User: The target is a phasin domain-containing protein from Cupriavidus.

Target sequence: MPDQTDPAFELARCAEQSALRIWLRWEESRQMLLRLRLKALDEDIKGTRQALARVNDAPDWNAFHGLPAQILAAQVERNAAHARDIGGLYIEMASAFMEHLRESTEAWQDYQQRVMVEGGGYAPFAESAREMFDNVGRLMAVPTPGAKAPARPAGASRS

Starting binder: GRRRRRILKAIAANFRAIQRLRKLAQSMIEEILEEIEEDGDDDDEEEYEKLYELMEGFRQLLVKLDRRNSSLFFELAEEDARDDDDDDD

A model of the two together, with the target as the first chain:
């Protein structure tokens, strides 16, 4: 039944590979985010321990009176640095996600083209895939939710 | 016959959904990234969390749709094999 020339099998494999690649890349990004947040927490704990030690070691009011302001300033600076690190990772995740969407579309189009060229026992499926490609072309005119909503049906109403 | 056409129709509808979601995801993510660049430091954390949740939502939907296609392609292959077996006379 299935063999290396079975177009339906190749398409099923391509679809599963696409899903797993999206899943894997997202899991790797989440792992990196968790690592950065763990790093931020570790640095907060270290800074808090240092602050506690400075308070504990202050022997009188003269040594103490500037410490609360210094401790707060250090915490604010740490939080700002952590926010920048995490923000940079979110931007990298968004860029990688969009690149993956582009790559997945190209890989899928390549498989659809091979199925149509080889013909095989799935000729009726190849015609449906061609129809799906035509519909995708019309759907690419559909706007984002934040933009004006020009009707994507403009292409569909030409029947 | 009829079951084969139903499977093909489901596949076509699923492809349309995938492409709509890909275009929507790209546009919404780009819009948020532009807002982040324009605002500088103002409320960047809120916009980054919005970006994260949006990508997670699109990821979940796209994975489900890709796996539905894989299942539908498998059903198509089984349907075609059944038709070949019925033609042994």
């Amino acid at each position: 039944m299935p063999d290396q020339t079975d177009p339906a099998f190749e398409l099923a494999r391509c679809a599963e590979q696409s899903a797993l690649r999206i899943w894997l890349r997202w899991e790797e990004s989440r792992q990196m985010l968790l690592r950065l947040r763990l790093k931020a927490l570790d640095e907060d704990i270290k800074g808090t321990r240092q602050a506690l030690a400075r308070v504990n070691d202050a022997p009188d009011w003269n040594a103490f009176h500037g410490l609360p302001a210094q401790i707060l300033a250090a915490q604010v600076e740490r939080n700002a640095a952590h926010a920048r690190d995490i923000g940079g990772l979110y931007i990298e995740m968004a860029s990688a996600f969009m690149e993956h969407l582009r790559e997945s579309t190209e890989a899928w189009q390549d498989y659809q083209q091979r199925v149509m060229v080889e013909g095989g026992g799935y000729a009726p499926f190849a015609e449906s895939a061609r129809e799906m490609f035509d519909n995708v072309g019309r759907l690419m005119a559909v706007p984002t939710p934040g933009a004006k909503a020009p009707a994507r049906p403009a292409g569909a109403s030409r029947s | 016959g009829r079951r084969r056409r139903r499977i093909l129709k489901a596949i076509a509808a699923n492809f349309r959904a995938i492409q709509r979601l890909r275009k929507l995801a790209q546009s919404m993510i780009e819009e948020i990234l532009e807002e982040i660049e324009e605002d500088g430091d103002d409320d960047d954390e809120e916009e980054y969390e919005k970006l994260y949740e949006l990508m997670e939502g699109f990821r979940q939907l796209l994975v489900k749709l890709d796996r539905r296609n894989s299942s539908l392609f498998f059903e198509l292959a089984e349907e075609d094999a059944r038709d070949d077996d019925d033609d042994d006379d």

Advisor: Every structure and binding outcome here comes from computation rather than experiment.

User: What do the binder substitutions R4Y and S27P do? R4 grazes target P124, and S27 has no steady contact.

Advisor: Predicted affinity is essentially unchanged, so the starting design remains the incumbent. The binder shifts and Y4 meets target F125 and S128, to no evident benefit. P27 makes no lasting contact.

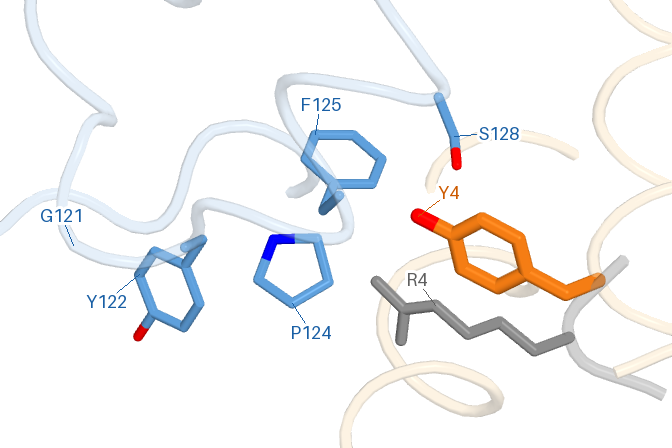
R4Y near target P124, F125 and S128, with the old side chain gray, the new one orange and target residues blue. These views use one predicted model apiece and draw its polar contacts as dashes; the description keeps to bonds found in a majority of the models.

User: What about R22S with D89S? R22 lies against target L101 and S104 and hydrogen-bonds to T105, while D89 sits in a loop without steady contact.

Advisor: The pair is predicted to destabilize the complex and is dropped. No reliable pose emerges, so the cause is uncertain, though serine may be too short to replace arginine's contacts.

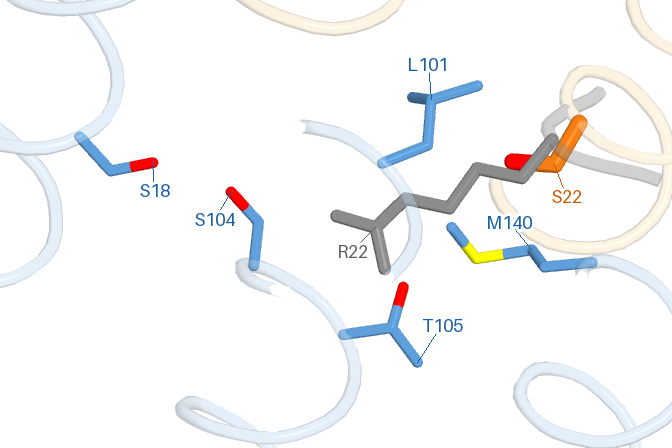
R22S with target L101, S104 and T105.

User: And Q26L with A77R? Q26 brushes target M98, and A77 brushes target D6 and A8.

Advisor: Predicted affinity increases, making this the incumbent. L26 packs against target M98, L101 and R102, while R77 reaches A8 and forms a salt bridge with D6. Added nonpolar contact and charge pairing probably outweigh two hydrogen bonds lost as the binder shifts.

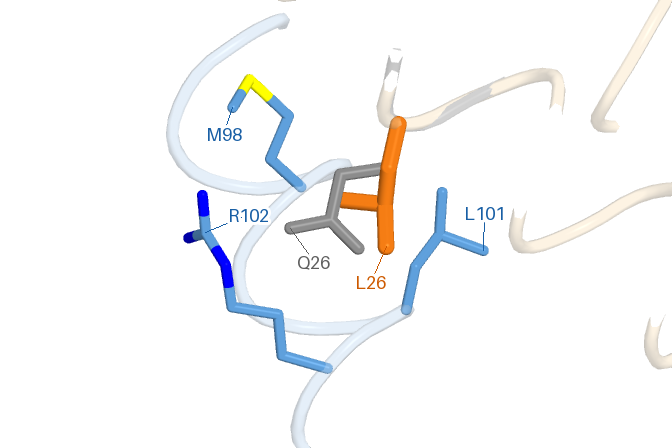
Q26L with target M98, L101 and R102.

User: How do R4Y and F15P fare? R4 now has no steady partner, and F15 rests on target W108.

Advisor: They are predicted to destabilize the complex severely, with no trustworthy pose, and are discarded. R4Y was tolerated earlier, so I suspect proline disrupts the binder's first helix.

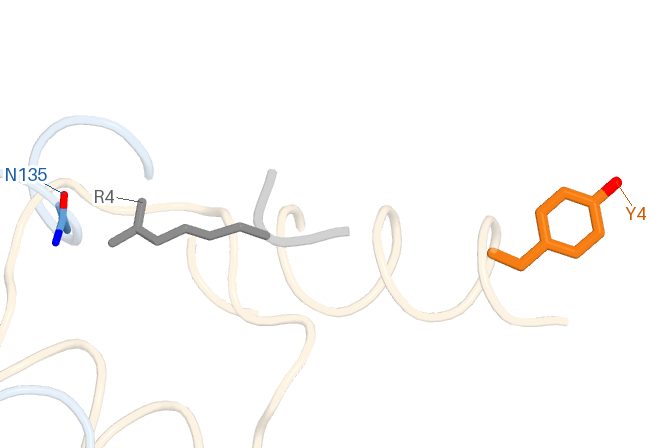
R4Y near target N135.

User: What happens with F58M and S70A? F58 contacts target F97, and S70 hydrogen-bonds to the backbone of target A12.

Advisor: Predicted affinity decreases, so the incumbent stays. M58 still meets F97, but A70 only skims target L11, A12 and A15, and binder D66 loses its hydrogen bond to target S18. Losing the aromatic ring or the hydrogen bonds could be responsible.

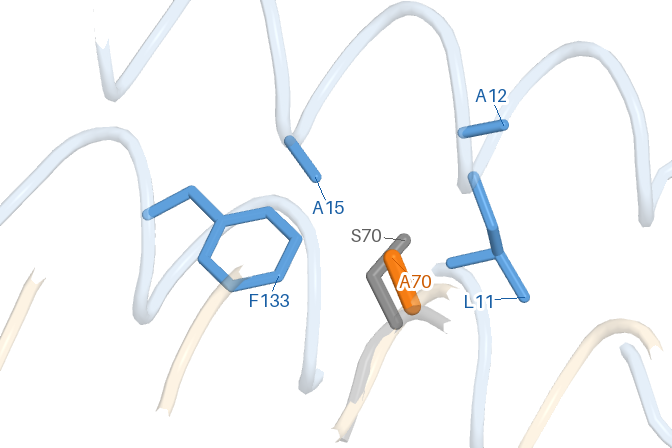
S70A with target L11, A12 and A15.

User: What of I29L and Q60K? I29 sits against target F97 and M98, and Q60 has no regular contact.

Advisor: This design is predicted to stabilize the complex and becomes the incumbent. L29 keeps both partners, and K60 gains target W26. Leucine may suit the helix better, or lysine's long chain may benefit from lying against the ring.

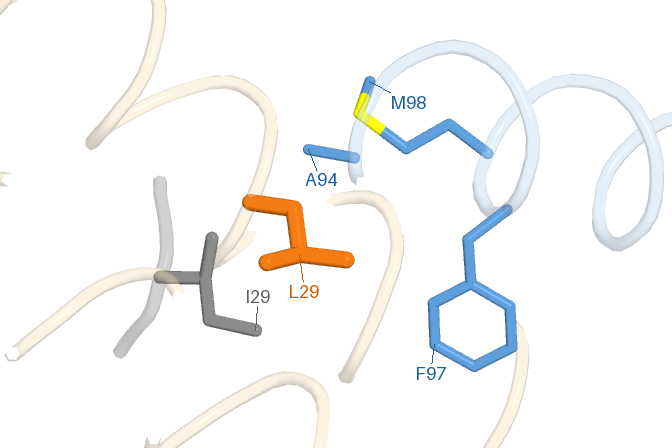
I29L with target A94, F97 and M98.

User: And F15V with D66N? F15 touches target W108 and Y111, while D66 hydrogen-bonds to target S18 and contacts A19.

Advisor: Predicted affinity decreases sharply, and neither is kept. The binder shifts, yet both positions retain their partners and V15 adds target Q112. These contacts do not explain the loss.

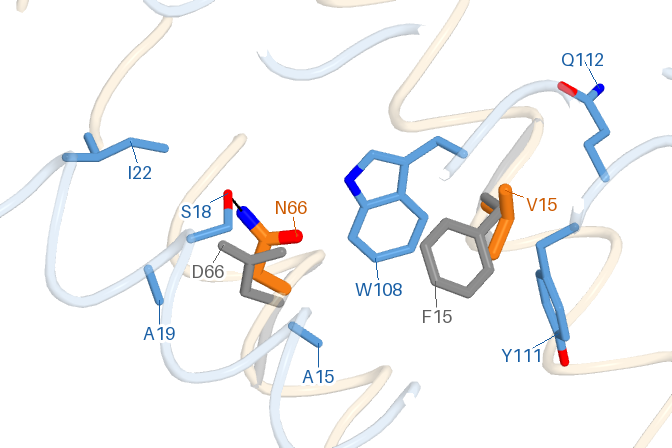
D66N and F15V with target S18, A19, W108, Y111 and Q112.

User: What do E37K, S70R and F73L do together? E37 has no steady contact, S70 now meets target E16, and F73 covers target L11, A12 and A15.

Advisor: They are predicted to destabilize the complex greatly, and the incumbent stands. With no dependable pose, I can only suggest that arginine crowds the target helix or leucine covers less of it.

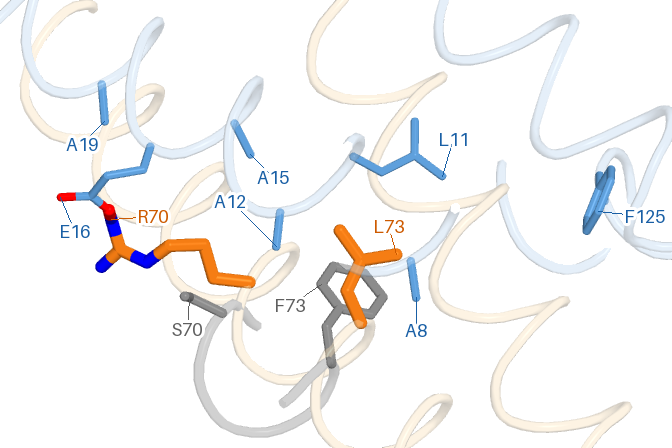
F73L and S70R with target L11, A12, A15 and E16.

User: How about R67F and N69L? R67 forms a salt bridge with target E16 and touches A19, while N69 grazes target A15.

Advisor: Predicted affinity increases, and both join the incumbent. F67 spreads over target E16, A19, L20 and W23, and L69 reaches F133. Burying this largely nonpolar surface probably repays the lost salt bridge, though the shifted pose also adds hydrogen bonds from binder R59 and S70.

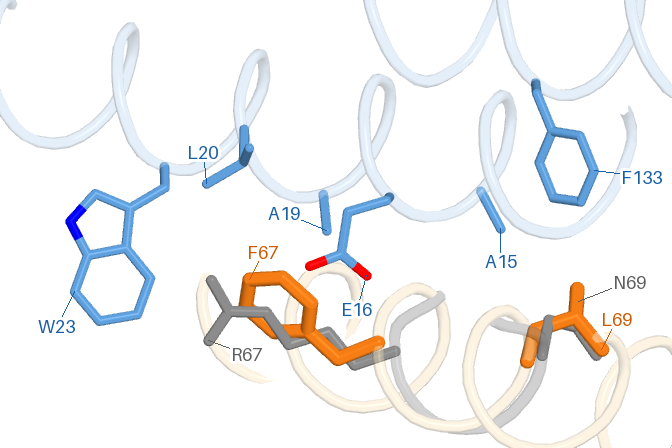
R67F and N69L with target A15, E16, A19, L20, W23 and F133.

User: What about E30D and F67K? E30 contacts target M98 and pairs with R102, and F67 covers target E16, A19, L20 and W23.

Advisor: A large decrease in affinity is predicted, without a credible pose, so both are dropped. Aspartate may fall short of R102, and lysine may put a charge where a ring fits better.

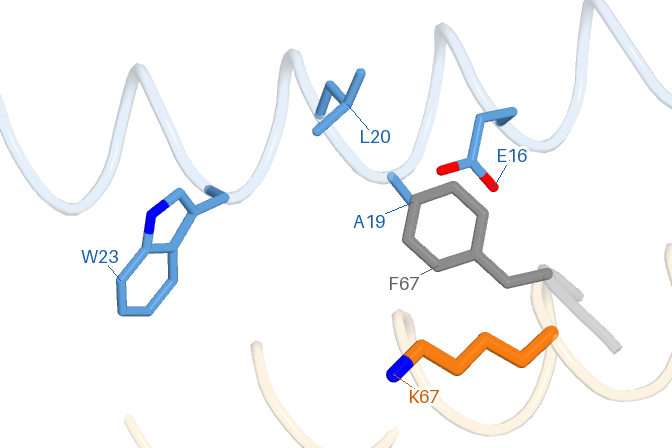
F67K with target E16, A19, L20 and W23.

User: And L26Q, I36V and E37W? L26 lies against target M98, L101 and R102, I36 brushes target I91, and E37 has no steady partner.

Advisor: The trio is predicted to destabilize the complex markedly and is set aside. The pose is unresolved. Undoing leucine's nonpolar packing is a plausible cause, but the other substitutions could contribute.

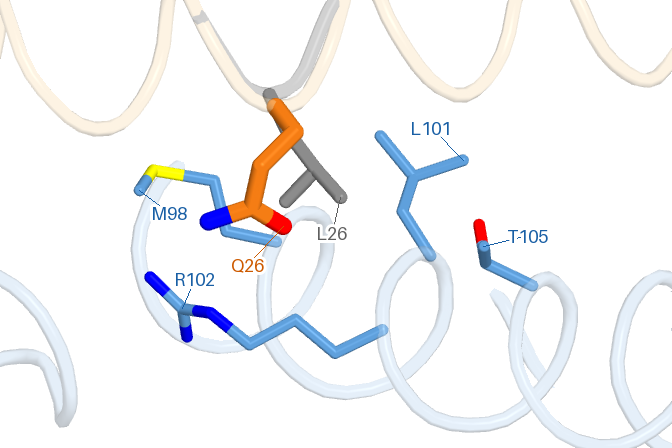
L26Q with target M98, L101, R102 and T105.

User: How do L29A and V63R fare? L29 contacts target F97 and M98, and V63 contacts target I22 and W23.

Advisor: Predicted affinity decreases steeply, with no reliable pose, and the incumbent holds. Alanine could leave a gap, while arginine could force bulk and charge into a hydrophobic patch.

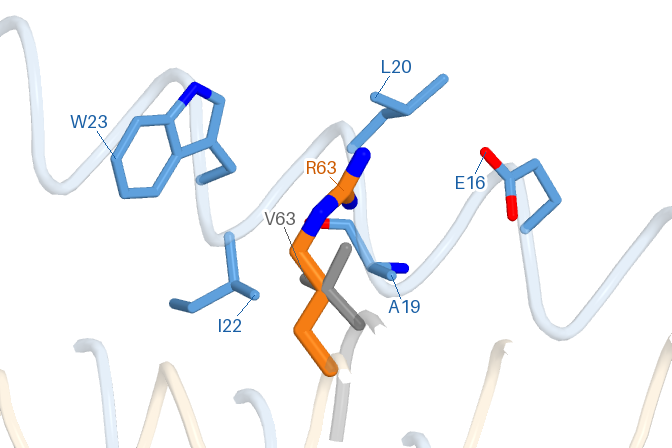
V63R with target A19, I22 and W23.

User: What happens with R59V, S70A and A81R? R59 touches target I22, W26 and F97 and hydrogen-bonds to S29. S70 touches target A12, A15 and E16, hydrogen-bonding to A12 and E16. A81 has no steady contact.

Advisor: These are predicted to stabilize the complex, giving a new incumbent. V59 nestles among target W23, W26 and F97, A70 sits on A12 and A15, and R81 finds no lasting partner. Binder Y52 and M55 also gain contact with target W26. Valine probably suits this aromatic cluster, though no substitution is isolated. S70A's earlier setback may reflect F58M or different surroundings.

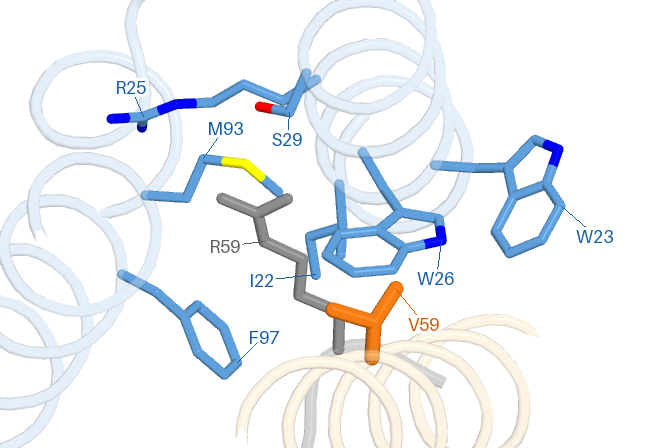
R59V with target I22, W23, W26, S29 and F97.

User: What of M55R and A70F? M55 rests on target W26, M93 and A94, and A70 on target A12 and A15.

Advisor: They are predicted to destabilize the complex heavily and are rejected. No convincing pose remains, but a buried charge at 55 or an oversized ring at 70 could explain it.

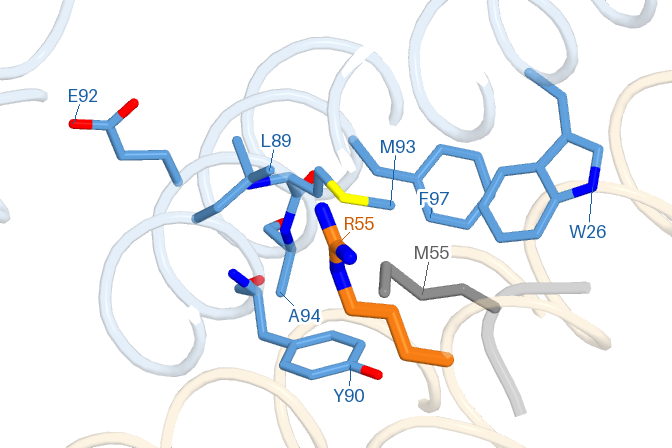
M55R with target W26, M93 and A94.

User: And F15G with E56D? F15 now touches target W108, F125, M132 and F133, while E56 touches target W26.

Advisor: Predicted affinity holds about level, so the incumbent stays. In a shifted pose, G15 only grazes W108, while D56 keeps W26 and adds a hydrogen bond to it. That bond may compensate, or the ring may be dispensable here, so the earlier losses cannot simply be blamed on removing it.

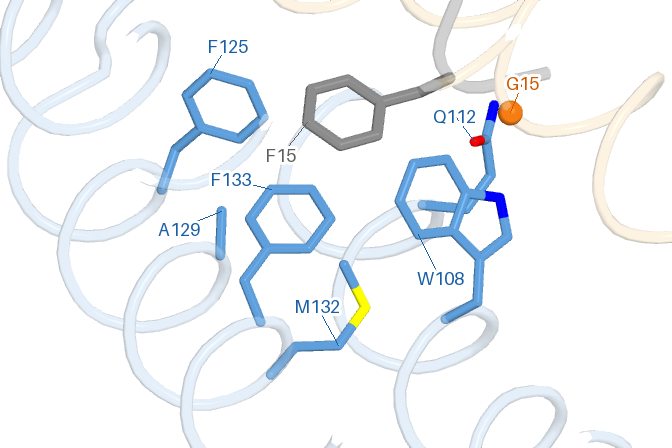
F15G with target W108, F125, M132 and F133.

User: What do R22N and D66Y do? R22 contacts target L101 and S104, while D66 hydrogen-bonds to target S18 and touches A19.

Advisor: They are predicted to leave stability much the same and are not adopted. N22 keeps only L101, while Y66 trades the hydrogen bond for packing on target S18, A19, I22 and F133. Binder E45 gains a salt bridge with target R37, and gains and losses may cancel.

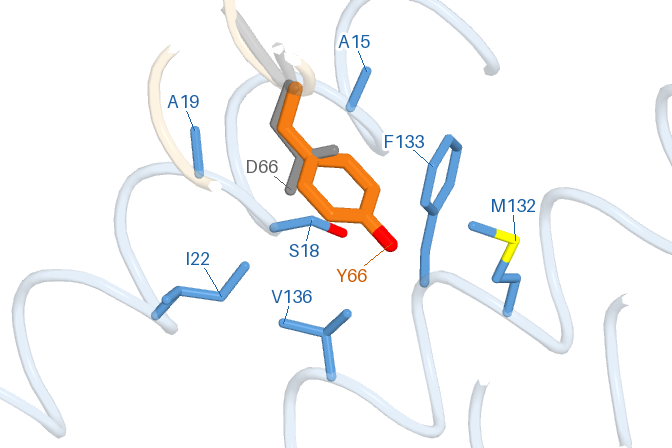
D66Y with target S18, A19, I22 and F133.

User: Which design is best overall?

Advisor: The incumbent, carrying Q26L, I29L, R59V, Q60K, R67F, N69L, S70A, A77R and A81R. Its modelled interface is confident, and its predicted affinity is far above the starting design's.

Final binder: GRRRRRILKAIAANFRAIQRLRKLALSMLEEILEEIEEDGDDDDEEEYEKLYELMEGFVKLLVKLDFRLASLFFELREEDRRDDDDDDD

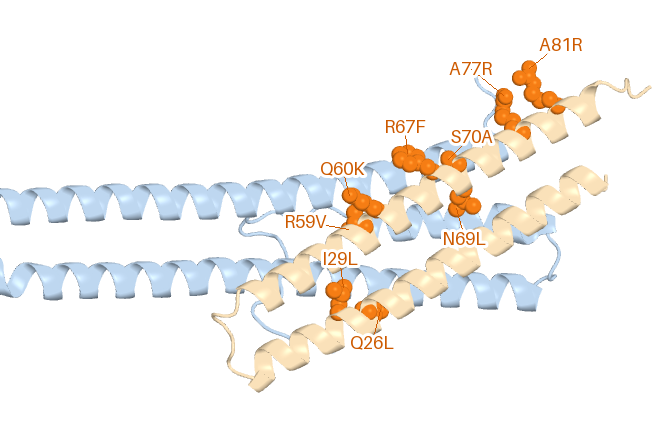
The final complex, with the target pale blue, the binder pale orange and side chains that differ from the start as orange spheres.

User: What does this target want from a binder?

Advisor: The predictions favor broad nonpolar packing from two helices. On the binder's first helix, L26, L29 and L33 cover the target stretch from A94 to R102. On the second, Y48 and Y52 meet target Y90, and M55, F58, V59 and V63 fill the surface around target W23, W26 and F97. Further along, the predictions favor a ring at binder 67, leucine at 69, a small residue at 70 and phenylalanine at 73. Binder E30 and R77 supply salt bridges to target R102 and D6.

Since substitutions always come in groups, individual lessons are inferences. Binder positions 15, 22 and 66 tolerate some replacements but appear sensitive to context. The predictions argue against proline at 15, charges at 55, 63 or 67, bulk at 70, and polar or undersized side chains at 26 and 29.